Designing a minibinder for a DUF86 domain-containing protein

Target sequence: MSDKNPIIFLEHIIESIECIDEYLGGVSLAEFKSDKKTHDAVIRQLEIIGEAVKNLPEELRVKYTDLPWKEMAGLRDILIHHYFGVDLELTYEVVINDLKPIKEKIAVILNQLRSQ

Starting binder sequence: SEQSGIALYLLYLYGQVGESPEFQRLLERYKEIKAETDPARKAALFRELRRQVEAFREEVDEERRRRQ

Computed backbone of the complex, before any changes:
Amino acid sequence: MSDKNPIIFLEHIIESIECIDEYLGGVSLAEFKSDKKTHDAVIRQLEIIGEAVKNLPEELRVKYTDLPWKEMAGLRDILIHHYFGVDLELTYEVVINDLKPIKEKIAVILNQLRSQ
Amino acid sequence: SEQSGIALYLLYLYGQVGESPEFQRLLERYKEIKAETDPARKAALFRELRRQVEAFREEVDEERRRRQ
Repeated sequence: MSDKNPIIFLEHIIESIECIDEYLGGVSLAEFKSDKKTHDAVIRQLEIIGEAVKNLPEELRVKYTDLPWKEMAGLRDILIHHYFGVDLELTYEVVINDLKPIKEKIAVILNQLRSQ
Repeated sequence: SEQSGIALYLLYLYGQVGESPEFQRLLERYKEIKAETDPARKAALFRELRRQVEAFREEVDEERRRRQ
């Protein structure tokens, strides 16, 4: 059996989400759009999330169907091909609304794996 | 919530089809619904939008499979 360690990649996903939360503490959409360092840092963390998901074993993705694995993996591809065209409002919406439920579900998976 | 996950689906679709007319229409609709002030109406509109986005995603994913 291939020894991809899913714990490491799941930890990377959580760490990236937490970095994004830190970058956006108190940051409005208008501030996000106008602050190139901030939105570039957030976009970089989204790429890291996508890459980490790409490295997860398929069996884990099949077992935990409550997570949008395909969409998360696709984050890597979006920014390679469309960096200057990416909609910053849409990006902001993902990070404000969609990442927290993902983080919570990843944390449950981690707790289960660590308890083994 | 009814809004949950729609933005992520749209960002995925952007990566697959870029600025296609259907993607742009769905994105514009998403932004319009965000401006809705009545919570019950907003939730109903997001429920419908989610179905449209999921249908478009299936169409995009099927088209990619045919090309591969």

All structures here are computed, and every effect on binding is a judgment drawn from a predicted interface, not a measurement.

1. What does G15H do to the starting binder, our first baseline? Computed binding stays about the same. The glycine in helix 1 has no stable contact, while histidine rests against the target's D77 and H81. Extra contact alone need not help, and the baseline stands.

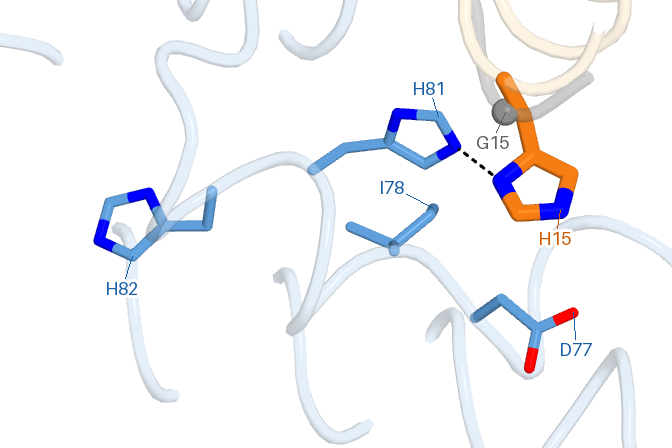
G15H near target D77 and H81, with old side chains gray, new ones orange and target residues blue. Only one of the repeated predictions is pictured each time, with dashes for its possible hydrogen bonds; the text goes by what most predictions agree on, which may be fewer bonds.

2. How about L11V+D61Y? Predicted affinity falls. The binder's L11 reaches target L75, I78, L90 and V94, but the shorter valine retains only L90. In helix 3, tyrosine replaces a salt bridge to target K70 with simple packing. Either loss could be responsible.

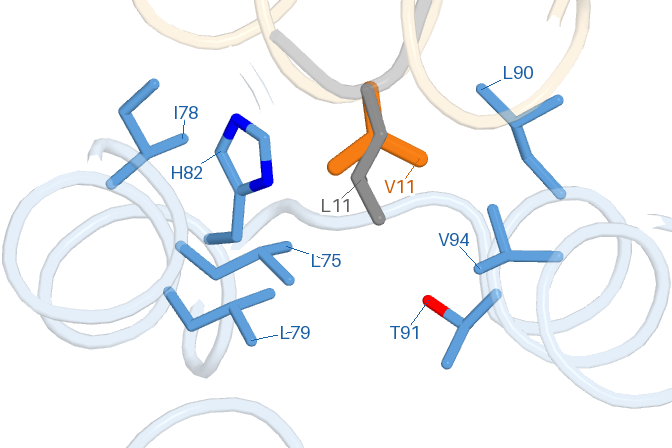
L11V with target L75, I78, L90 and V94.

3. What happens with L11I+K34T? This candidate is predicted to bind more weakly. Isoleucine keeps target I78 and L90 but misses L75 and V94, perhaps because it branches closer to the backbone than leucine. In helix 2, threonine gives up the lysine's salt bridges to target E89 and E93, so we cannot blame position 11 alone.

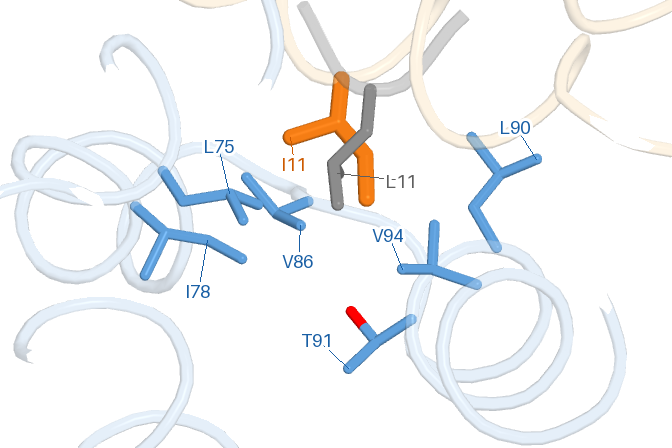
L11I with target L75, I78, L90 and V94.

4. Where does S4A+Y9K take us? Computed binding goes up. Binder position 4, in the opening loop, only grazes target D98 as either serine or alanine. At position 9, lysine lies against target E71 as tyrosine did and adds a salt bridge. That charge pairing is the likelier cause, though it is not tested alone. This candidate becomes the baseline.

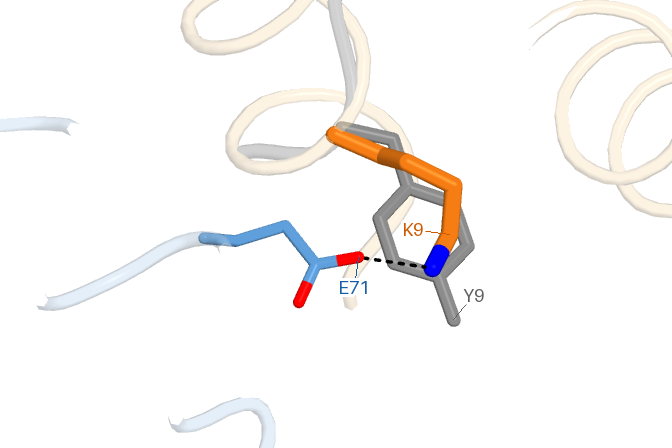
Y9K beside target E71.

5. What follows from Y30H in helix 2? The mutation is predicted to be tolerated, with no clear gain. Histidine still leans on target E93 but lacks the tyrosine's hydrogen bond to it, which suggests that this bond is dispensable. We keep the baseline.

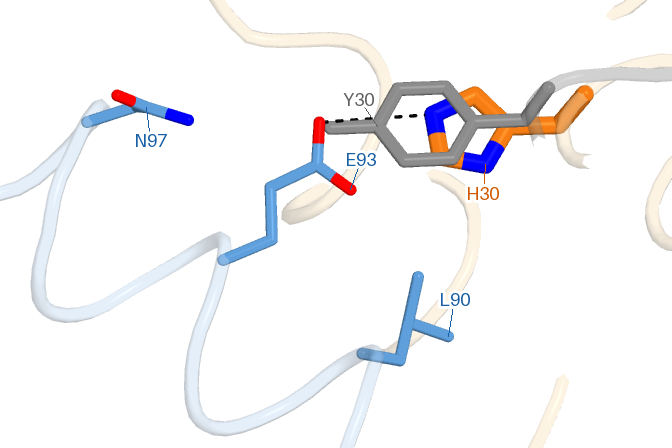
Y30H with target L90, E93 and N97.

6. How does Y12Q fare? Predicted affinity falls sharply. The tyrosine in helix 1 lies against target K70 and E71, whereas glutamine touches G74 instead. The binder's G5 also loses its backbone hydrogen bond to target D98, and its A7 leaves target E93 and V94. The broad ring may help seat the whole start of the helix.

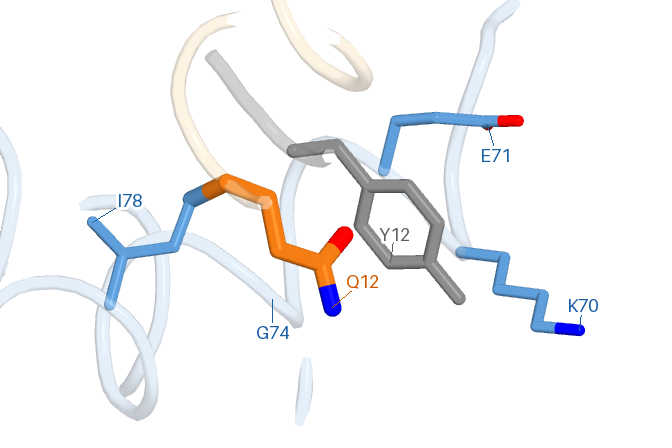
Y12Q with target K70, E71 and G74.

7. And A35K? Computed binding is essentially unchanged. Neither alanine nor lysine at this helix 2 position makes lasting contact with the target, so the added charge appears to have no partner. The mutation is not carried forward.

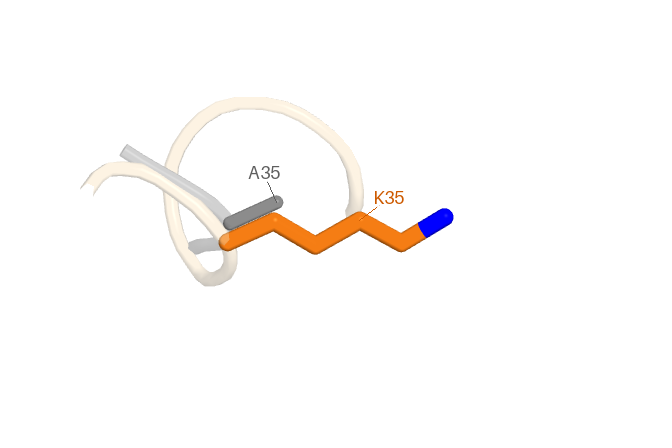
A35K, with no target residue close enough to be drawn.

8. What comes of A7M in helix 1? The binder is predicted to bind worse. Alanine sits against target E93 and V94, while methionine keeps E93 and trades V94 for L90. Farther along, the binder's Y14 loses its hydrogen bond to the backbone of target G85. The longer side chain may disturb a close fit.

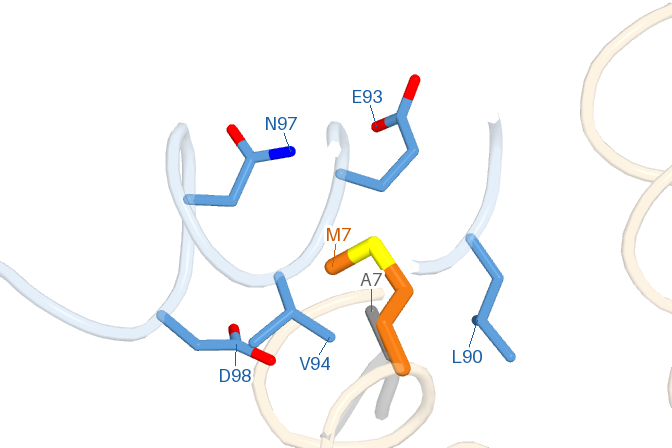
A7M with target L90, E93 and V94.

9. What if we take Y12Q+K34N together? Computed binding goes down. Glutamine again touches target G74 in place of the ring's packing on K70 and E71, though it now hydrogen-bonds to the E71 backbone. Asparagine turns the salt bridge with target E93 into a hydrogen bond. The binder's G5 and A7 lose the same contacts as with Y12Q alone, again pointing to a role for the ring.

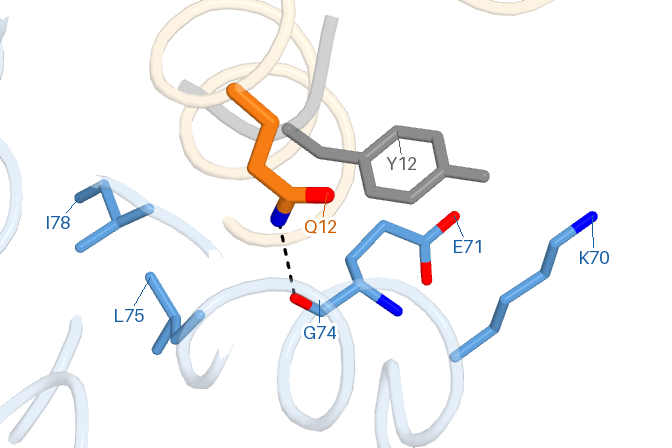
Y12Q with target K70, E71, G74 and L75.

10. What is the effect of L10Q? It is predicted to be severely damaging. The leucine in helix 1 presses against target L90, a hydrophobic pairing that a polar amide would replace poorly. The candidate has no reliable modelled position on the target, so we cannot describe new contacts.

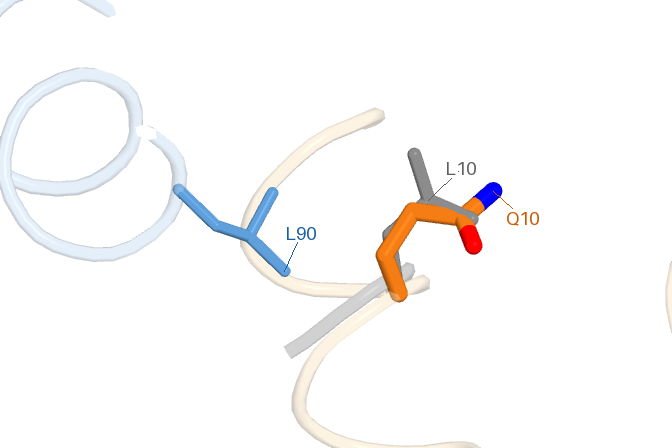
L10Q beside target L90.

11. And the shorter amide, L10N? This too is predicted to bind far more weakly, and its placement is again uncertain. Asparagine is close to leucine in size, so the two mutations together suggest that nonpolar character matters here, whether for meeting target L90 or for supporting the binder's own fold.

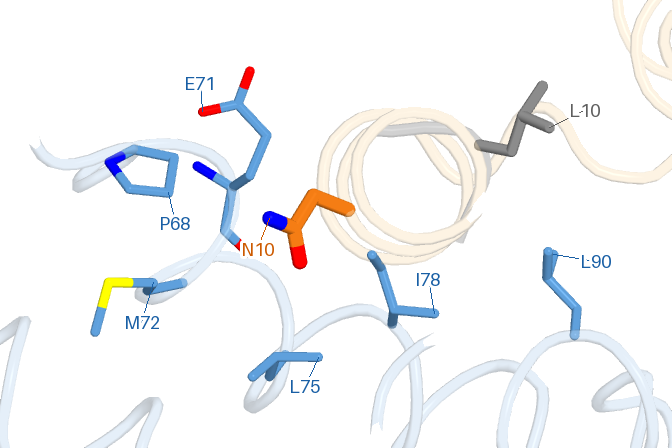
L10N laid onto the earlier design's pose, with target L75, I78 and L90 among the residues drawn.

12. What do we get from A4E+Y14Q? Predicted affinity rises. Where alanine only brushed target D98, glutamate rests on P101. At binder position 14, tyrosine lay against target H82, G85 and V86 and hydrogen-bonded to the G85 backbone. Glutamine instead packs against H82 and D87 and hydrogen-bonds to both, which plausibly suits these polar loop residues. Either mutation may supply the gain, and both enter the baseline.

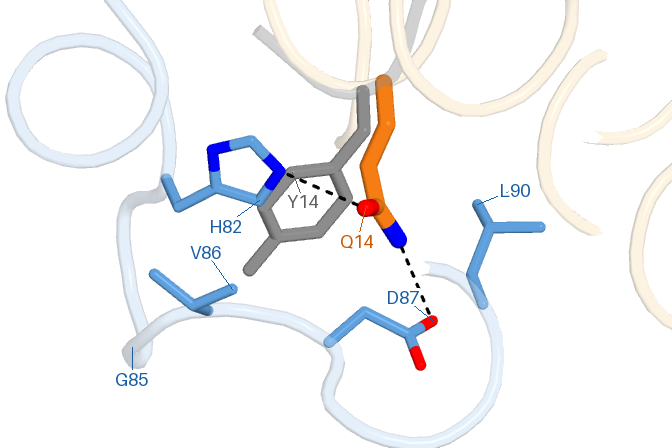
Y14Q with target H82, G85, V86 and D87.

13. What does reversing a charge with R57D do? The candidate is predicted to bind more tightly. Arginine in helix 3 places a positive charge near target K70, and aspartate turns that repulsion into a salt bridge. There are costs, since aspartate is near target E71 and the binder's K9 now lies near K70, but the new pairing seems to outweigh them. The binder's Y12 also gains contact with target G74. This is our new baseline.

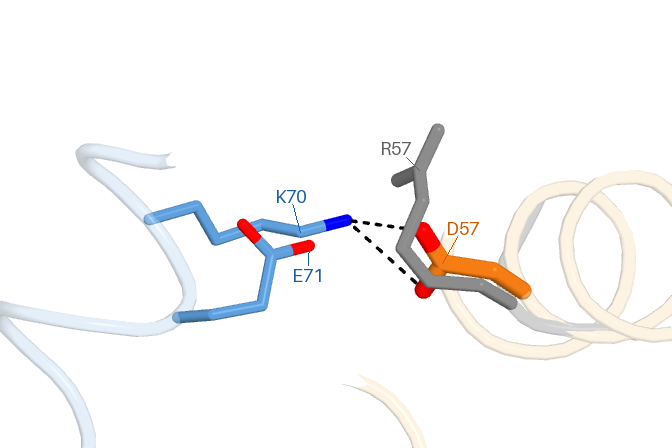
R57D with target K70 and E71.

14. How does the binder respond to L8Q+Q16N? Computed binding drops steeply. Its L8 nestles among target P68, E71, L75, V94 and D98, while glutamine keeps only V94 and D98 and loses the backbone hydrogen bond to D98. The binder's E4 and G5 shed contacts too. Position 16 merely skims target H81 before and after, so putting a polar group in the largely hydrophobic site at position 8 is the likelier cause.

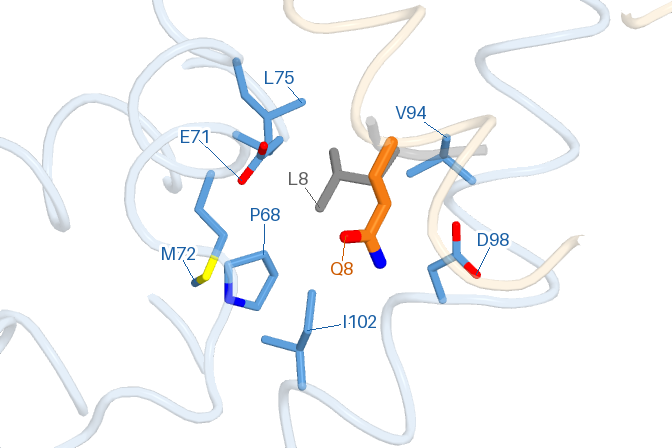
L8Q with target P68, E71, L75, V94 and D98.

15. What about L8Y+K9M? The pair is predicted to be very damaging. Tyrosine reaches target M72 and I102 and keeps the backbone bond to D98, but no longer packs on P68 or D98. Methionine still touches target E71 without the lysine's salt bridge. Farther along, the binder's Q14 stops packing on target H82 and its G15 loses a backbone hydrogen bond to H81. The bulky ring may shift the helix, but we cannot separate that from the lost charge.

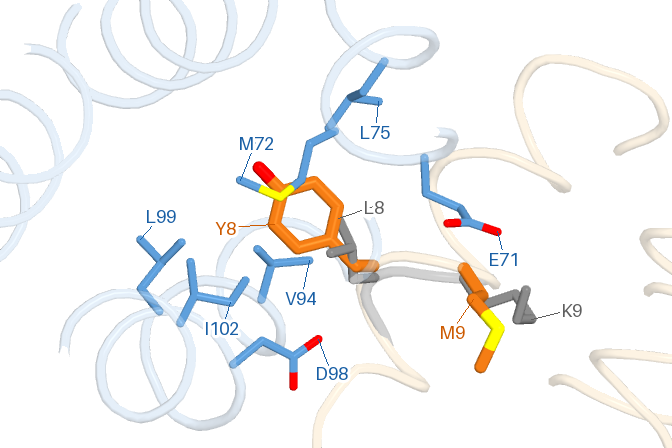
L8Y+K9M with target E71, M72, L75, D98 and I102.

16. What results from G5S+A7D? Predicted affinity falls. Serine lacks the glycine's backbone hydrogen bond to target D98, possibly because glycine permits a loop shape that other residues resist. Aspartate keeps the alanine's contact with target V94, loses E93 and brings a negative charge near D98. The binder's E4 also parts from target P101 and K105. Either mutation could unsettle this end of the interface.

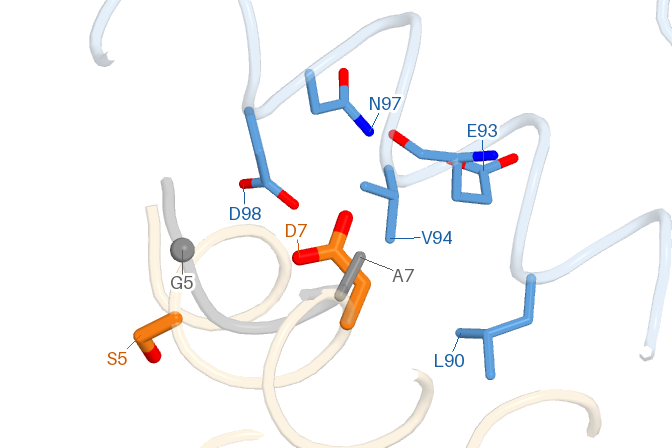
G5S+A7D with target E93, V94 and D98.

The best design overall is candidate 13, which carries S4E+Y9K+Y14Q+R57D. It is predicted to bind far better than the starting binder, with a confidently modelled interface.

Final binder sequence: SEQEGIALKLLYLQGQVGESPEFQRLLERYKEIKAETDPARKAALFRELRRQVEAFDEEVDEERRRRQ

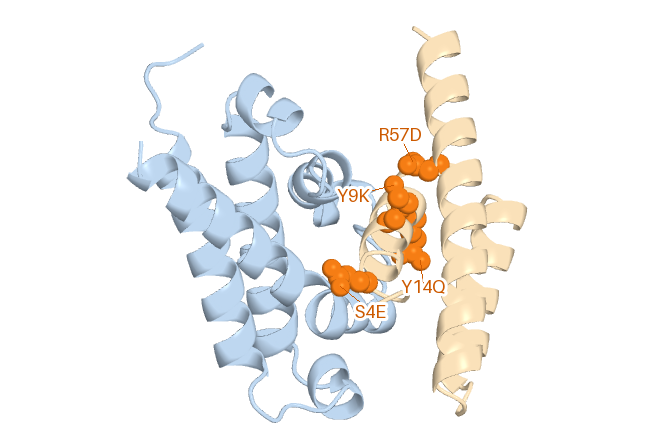
The final complex, with the target pale blue, the binder pale orange and side chains that differ from the start as orange spheres.

So what does this target want? The predictions favor a hydrophobic center on binder helix 1: leucines at 8, 10 and 11 that between them cover target L75, L90 and V94, a small alanine at 7, and tyrosine at 12 against target K70, E71 and G74.

Around that center they favor complementary charges and hydrogen bonds. The binder's K9 pairs with target E71, its D57 and D61 with target K70, its K34 with target E93, and its E4 with target K105. Glutamine at 14 meets target H82 and D87, and glycine at 5 offers its backbone to target D98. Of these, only D57 is tested in isolation. The substitutions tried at binder positions 15, 30 and 35 make little predicted difference.

The clearest things to avoid in the binder are amides at 10 or 12, methionine at 7 and arginine at 57. With less certainty, because they come in pairs of mutations, the predictions also argue against glutamine or tyrosine at 8, valine or isoleucine at 11, serine at 5 and aspartate at 7.